# A nanobody against UPF0102 protein Olsu_0890

Target, Olsu_0890 from Coriobacteriales (possibly a single domain): MQAGGEGAQEGRTGAGRRTRGMGAREVGAEGERLATTYLRRRGYEVLERNWTCTAGEVDIVCEIEGTVVLVEVKTRLWREVEDGPLPELAVDGRKRARYRRLALVYLCTHPEVEAVRFDVVAISIVGRRCAQVHHLMGAFAWDD

Starting nanobody: EVQLVESGGGLVQAGGSLRLSCVASGITKLSPLMAWYRQPPGNERDWVATILYDRTRYADSVKGRFTVSRDNAKNTLYLQMNSLEPEDTATYYCWDADREIWGQGTLVTVSS

Structure prediction before any mutation:
Amino acid sequence: MQAGGEGAQEGRTGAGRRTRGMGAREVGAEGERLATTYLRRRGYEVLERNWTCTAGEVDIVCEIEGTVVLVEVKTRLWREVEDGPLPELAVDGRKRARYRRLALVYLCTHPEVEAVRFDVVAISIVGRRCAQVHHLMGAFAWDD
Amino acid sequence: EVQLVESGGGLVQAGGSLRLSCVASGITKLSPLMAWYRQPPGNERDWVATILYDRTRYADSVKGRFTVSRDNAKNTLYLQMNSLEPEDTATYYCWDADREIWGQGTLVTVSS
């Protein structure tokens, strides 16, 4: 019968399983912060976050050179990037239609805005101080 | 099944006018958000005009020349095109935003 190793304080009953690092909500919040920093460093002015309308929600609304840019931020942890394709950059027809809807609603409800674009910013968190950024400008296309 | 059918395209001389129609079948009304797009030969599909309820917006290249409107009683979206230019040559598509469907397109050819 072996008792606890390094000390009596190690005799606590059934330790729970270790939790993974960040939860999904925490990962998403970190991704949005990183995306905001990235956009500002590239000359974007952030106008608003979490814009909501009847067609959905947009994570970041920013502007560059007279164009309003609606941004969806997609965030994942390092392991997912290594193990497969970059699904956050695969914008299928349903996503393109949703982005188109959001852009057109924004344009119709903001008469002062002359041009709207929709971008995707994908954040792959590699380590505590590292992230990869992929920026897909103009994420919707006419086809499907 | 819901289908959108565009009509009214054809060959027209520069400076002329056309009125395009988009008629919905299989539904009782159009979505509040509707749009016109066009695809010039050999190019990508470009946004032309949008209507959201009574609000309208237009691409810069067509402002002042094109007018989007609708007749809900007829389930029809319209695009009135005036002062047509050869650069307006394209296949014109109607888009219903909430249903995410496109029509089959109607060809407009503007000759000089």
């Amino acid at each position: 019968m072996q008792a606890g190793g390094e000390g009596a304080q190690e005799g606590r009953t059934g330790a729970g399983r270790r939790t993974r690092g960040m939860g999904a909500r925490e990962v998403g919040a970190e991704g949005e912060r990183l995306a905001t920093t990235y956009l500002r460093r590239r000359g974007y002015e952030v106008l608003e976050r979490n814009w909501t309308c009847t067609a959905g929600e947009v994570d970041i609304v920013c502007e560059i050179e007279g164009t309003v840019v609606l941004v969806e931020v997609k965030t994942r942890l390092w392991r997912e990037v290594e193990d497969g394709p970059l699904p956050e950059l695969a914008v299928d027809g349903r996503k393109r239609a949703r982005y188109r809807r959001l852009a057109l609603v924004y344009l119709c409800t903001h008469p002062e805005v002359e041009a709207v674009r929709f971008d995707v910013v994908a954040i792959s968190i590699v380590g505590r101080r590292c992230a990869q950024v992929h920026h897909l400008m103009g994420a919707f296309a006419w086809d499907d | 099944e819901v289908q959108l059918v565009e009509s009214g395209g054809g060959l027209v001389q520069a400076g002329g006018s056309l009125r395009l129609s988009c008629v919905a079948s299989g539904i009782t009304k159009l979505s509040p958000l509707m749009a016109w797009y066009r695809q010039p030969p050999g190019n990508e599909r470009d946004w032309v005009a949008t209507i959201l309820y009574d609000r309208t917006r237009y691409a810069d290249s067509v402002k002042g020349r094109f007018t989007v409107s609708r007749d809900n009683a007829k389930n029809t979206l319209y695009l009135q095109m005036n002062s047509l230019e050869p650069e307006d040559t394209a296949t014109y598509y109607c888009w219903d935003a909430d249903r995410e469907i496109w029509g089959q397109g109607t060809l407009v050819t503007v000759s000089s």

The site centred on a target helix spanning A97 to T109, with the following loop and nearby W142. Initially, binder CDR3 lay against target A97, R100, R101 and L104, while CDR2 covered the helix's far end. Numbering is sequential along each chain and follows no antibody scheme. All structures and binding outcomes here were computed, and none was measured experimentally.

## The two ends of the target helix

Trial 1 combined A35M and E100Q, and the variant was predicted to bind far more weakly than the starting baseline. Binder E100 had formed a salt bridge with target R101, while binder A35 grazed target L104. No reliable pose emerged, so lost charge pairing and crowding by methionine both remained possible causes.

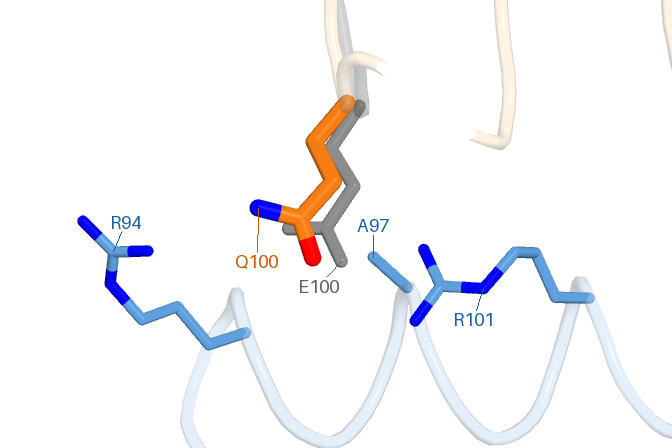
E100Q overlaid on the earlier pose near target A97 and R101, with the old side chain gray, the new one orange and target residues blue. In every panel, a dashed line is a polar contact in that particular model; the text follows the consensus of the predictions, so the two can differ.

Introduced together in trial 2, R57V and A97W severely impaired predicted binding. Binder R57 had hydrogen-bonded to the backbone of target L107, H110 and V113, which a valine side chain cannot do. Tryptophan may also have been too bulky beside target R101, but the variant could not be placed with confidence.

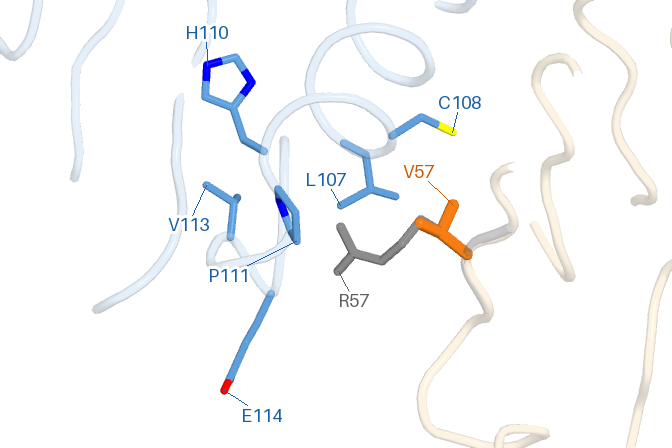
R57V overlaid on the earlier pose near target L107, H110 and V113.

With L52Y and A97P, the trial 3 variant was computed to bind more strongly and became the baseline. Binder L52 had rested against target C108 alone. Tyrosine also reached target V105, T109 and T54, hydrogen-bonding to the side chain and backbone of T54. Proline stayed against target R101 but, lacking an amide hydrogen, lost alanine's backbone bond. Nearby, binder L33 gained target V105, and some framework contacts shifted. Tyrosine's reach and hydroxyl plausibly helped, though neither replacement was tested alone.

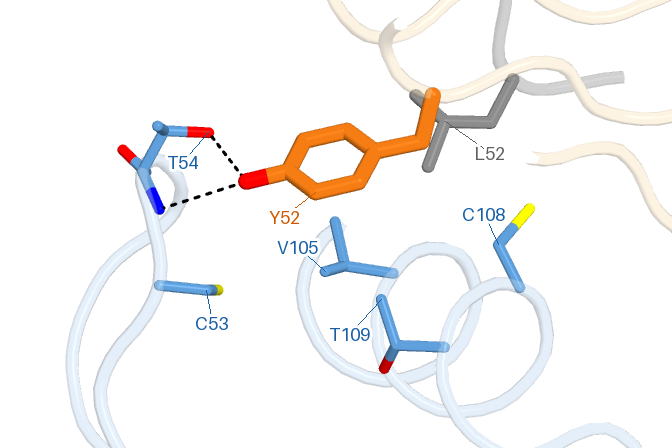
L52Y with target T54, V105, C108 and T109.

## Around target V105 and C108

The T50I and Y52N variant of trial 4 was expected to show far weaker binding than the baseline. Binder T50 had touched target L104 and C108, and binder Y52 had bridged the helix and the T54 loop. Asparagine was probably too short for that span, although there was no dependable pose and isoleucine may have contributed.

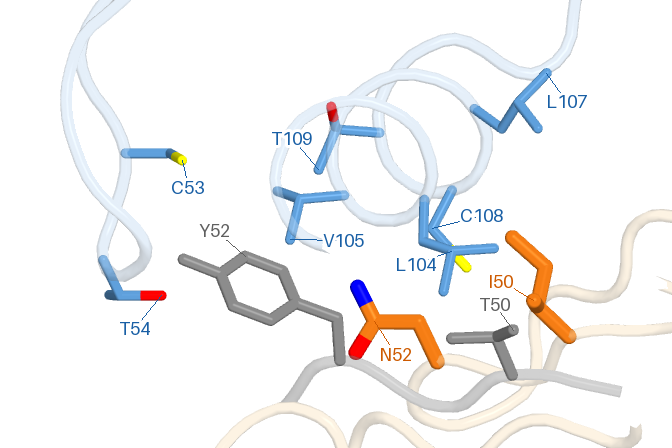
Y52N and T50I with target T54, L104 and C108.

In trial 5, L33D with Y52W gave much weaker predicted binding than the baseline, and no trustworthy pose. Binder L33, in CDR1, had nestled against target R101, L104 and V105. Burying aspartate on this largely nonpolar surface was probably costly, and tryptophan lacked the hydroxyl that tyrosine offered target T54.

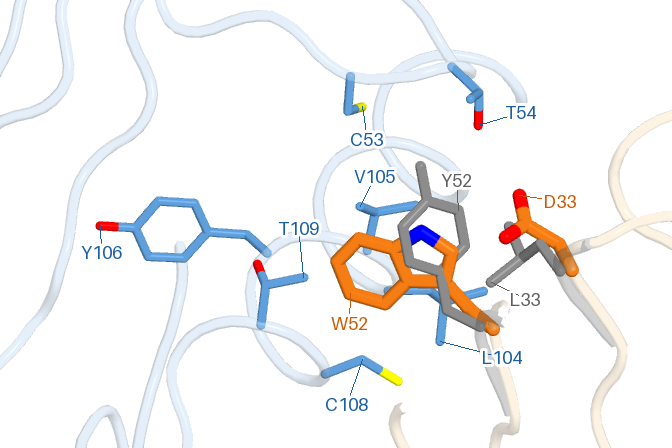
Y52W and L33D overlaid on the earlier pose near target T54, L104 and V105.

Swapped into the baseline in trial 6, L33M and Y52W sharply reduced modelled binding. Methionine kept binder position 33 hydrophobic, yet the placement was again uncertain. That cast suspicion on the shared tryptophan, without excluding a need for leucine's branched shape against the helix.

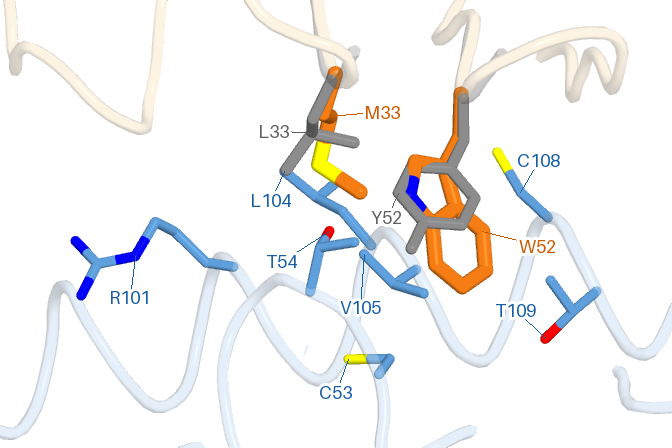
Y52W and L33M overlaid on the earlier pose near target T54, R101 and V105.

## Around target R101 and L104

Carrying R55K and E100R, the trial 7 variant was computed to bind far less strongly than the baseline. Lysine preserved the charge of binder R55, which had leaned on target C108. E100R turned the salt-bridge partner of target R101 into a like charge, making repulsion a likely explanation, though no reliable pose confirmed it.

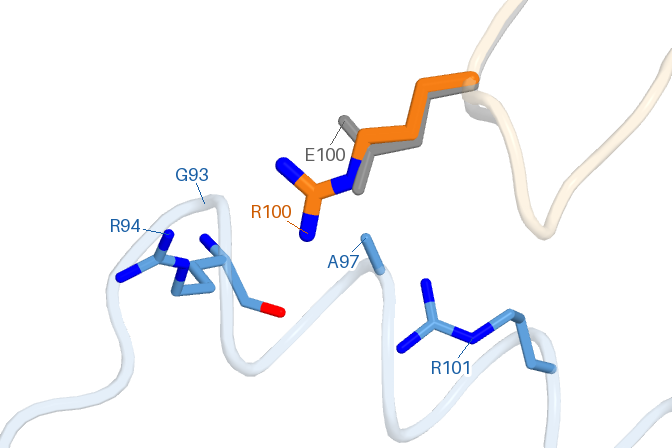
E100R overlaid on the earlier pose near target R94, A97 and R101.

Trial 8 paired Y53D with D98Y, and much weaker binding was expected. In the baseline, binder Y53 touched target T54, and binder D98 made another salt bridge to target R101. Losing either the ring or the acid could have mattered, and the variant's position was too uncertain to tell.

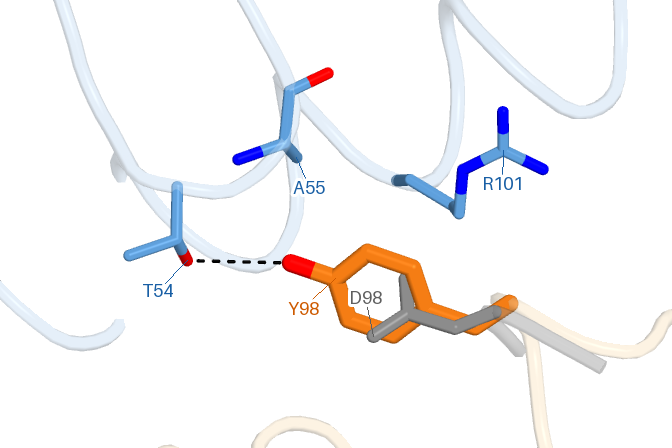
D98Y with target T54, A55 and R101.

The trial 9 variant, L33A with D98W, was predicted to bind far more weakly than the baseline. Alanine removed most of the side chain that had covered target L104 and V105, while tryptophan put bulk in place of an acid beside target R101. No credible pose was available to separate these effects.

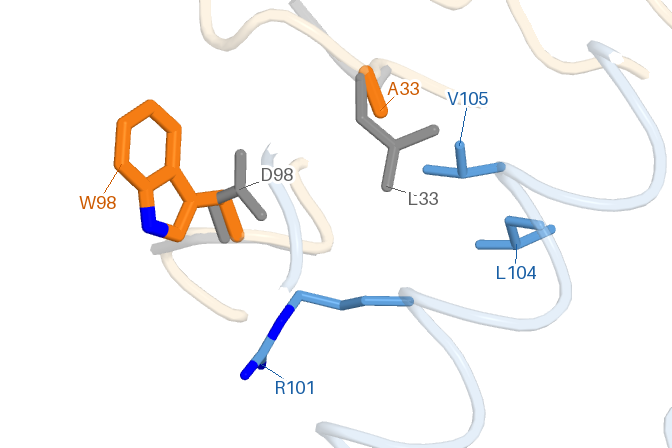
D98W and L33A overlaid on the earlier pose near target R101, L104 and V105.

In trial 10, introducing L33Y and R57F greatly impaired predicted binding and left the pose unsettled. Tyrosine may have overfilled leucine's place on the helix. Phenylalanine, like valine earlier, could not supply arginine's hydrogen bonds to the target backbone.

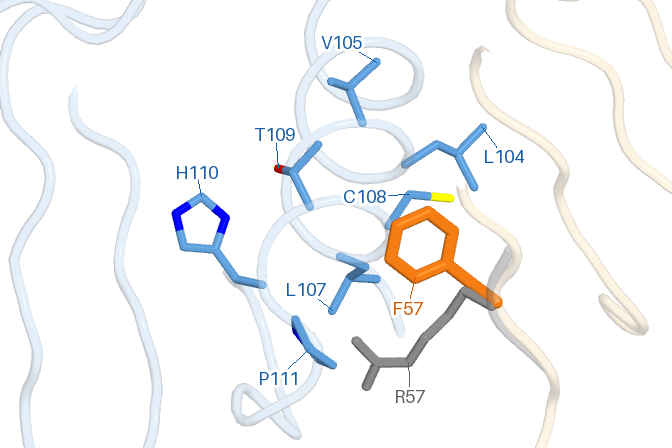
R57F overlaid on the earlier pose near target L107, C108 and H110.

With L33W and Y52L, the trial 11 variant was computed to bind much less strongly than the baseline. Restoring binder L52 removed the means of hydrogen-bonding to target T54. Yet the starting design had docked with that leucine, whereas this variant found no convincing pose, suggesting that tryptophan also fitted poorly against target L104 and V105.

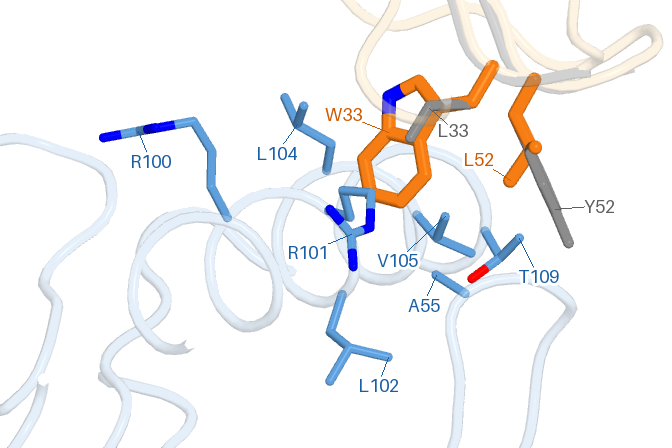
Y52L and L33W overlaid on the earlier pose near target R101, L104 and V105.

## Binder position 97 in CDR3

The T56V and P97E variant of trial 12 was expected to bind more strongly, and both replacements entered the baseline. Binder T56 had only brushed target C108, and valine made no steady contact. Where proline had touched only target R101, glutamate lay along R100, R101 and L104 and formed a salt bridge with R100. Binder Y37 gained a hydrogen bond to that arginine, while binder D98 lost its bridge to target R101. The contacts pointed to glutamate as the likelier contributor, though it was not isolated.

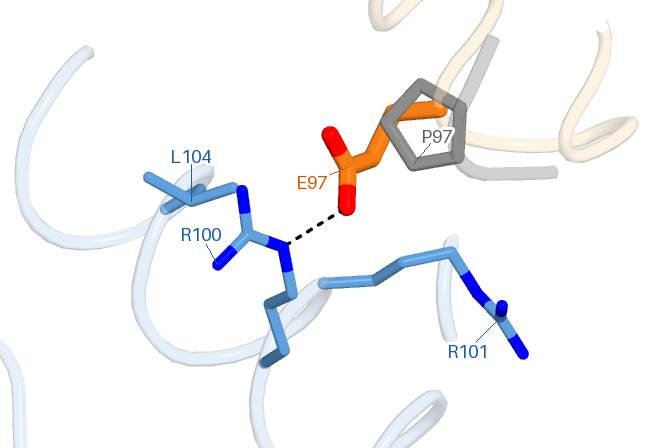
P97E with target R100, R101 and L104.

Against the new baseline, P32A with E97G gave weaker predicted binding in trial 13. Binder position 32 skimmed target T54 with either residue. Glycine lost the salt bridge to target R100 and scarcely reached R101, and the hydrogen bond from binder Y37 disappeared. This supported the idea that a long acidic side chain suited the arginine pair.

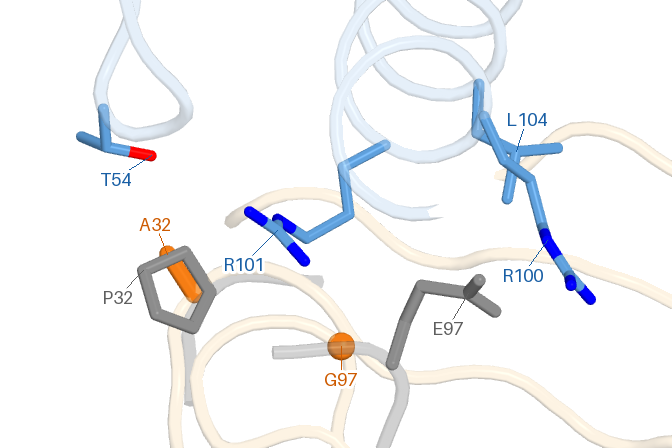
E97G and P32A with target T54, R100, R101 and L104.

## The CDR2 face

Placed in the baseline for trial 14, R55T and R57L severely weakened modelled binding. Threonine kept contact with target C108 but lost T109. Leucine rested on target L107 and C108 without arginine's backbone bonds to L107 and V113, and binder Y52 lost its bond to the target T54 backbone. Nonpolar contact apparently could not substitute for these interactions.

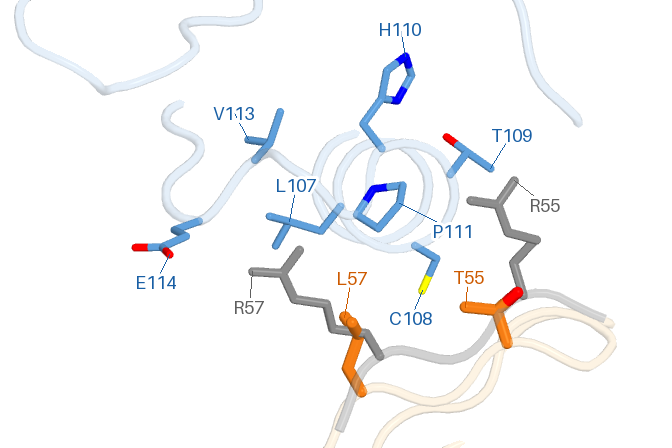
R57L and R55T with target L107, C108, T109 and V113.

Trial 15 introduced Y52W and Y58F, and the variant was computed to bind far less strongly than the baseline. Tryptophan retained target V105, C108 and T109 and reached C53, but lost the hydrogen bonds to T54. Phenylalanine gave up only a glancing contact with target D144, so tryptophan seemed the likelier cause.

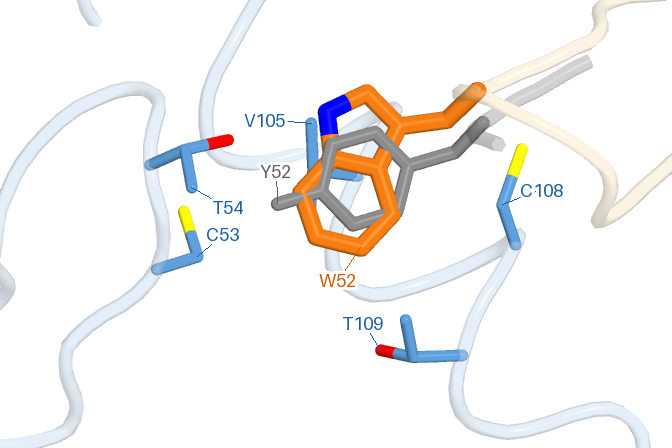
Y52W with target C53, T54, V105, C108 and T109.

The T50F and Y53H variant of trial 16 was expected to bind about on par with the baseline and was not carried forward. Binder position 50 exchanged target C108 for L104 and W142, while histidine kept only a faint contact with target T54. Either both replacements were tolerated or their effects cancelled.

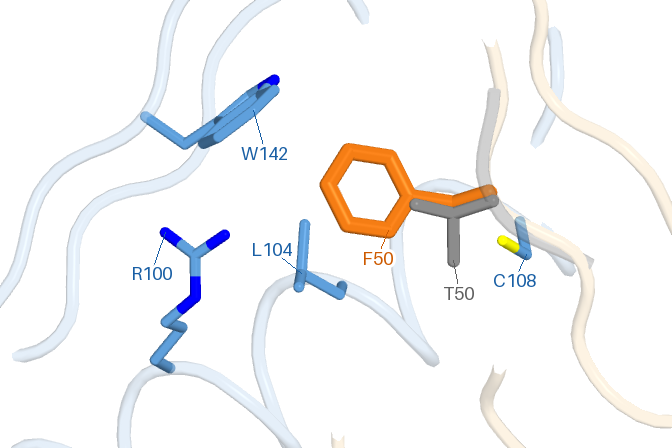
T50F with target R100, L104, C108 and W142.

## The whole interface

The best design carried L52Y, T56V and A97E and was predicted to bind far more strongly than the start: EVQLVESGGGLVQAGGSLRLSCVASGITKLSPLMAWYRQPPGNERDWVATIYYDRVRYADSVKGRFTVSRDNAKNTLYLQMNSLEPEDTATYYCWDEDREIWGQGTLVTVSS

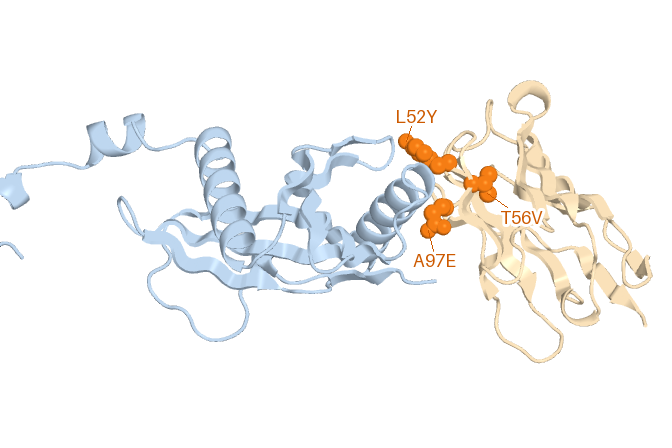
The final complex, with the target pale blue, the binder pale orange and side chains differing from the start as orange spheres.

The predictions favored a hydrophobic centre with polar anchors on both sides. At the centre, binder L33 covered target R101, L104 and V105. On one side, binder Y52 combined ring packing with hydrogen bonds to target T54, and binder R57 bonded to the backbone where the helix ended. On the other, binder E97 and E100 paired with target R100 and R101, supported by binder Y37.

The predictions argued against losing the tyrosine at binder position 52, making position 57 hydrophobic, or removing the CDR3 acids. Every variant that replaced binder L33 also fared badly, whereas positions 50 and 53 appeared more permissive. Because replacements always came in pairs, each single-position preference remained an inference.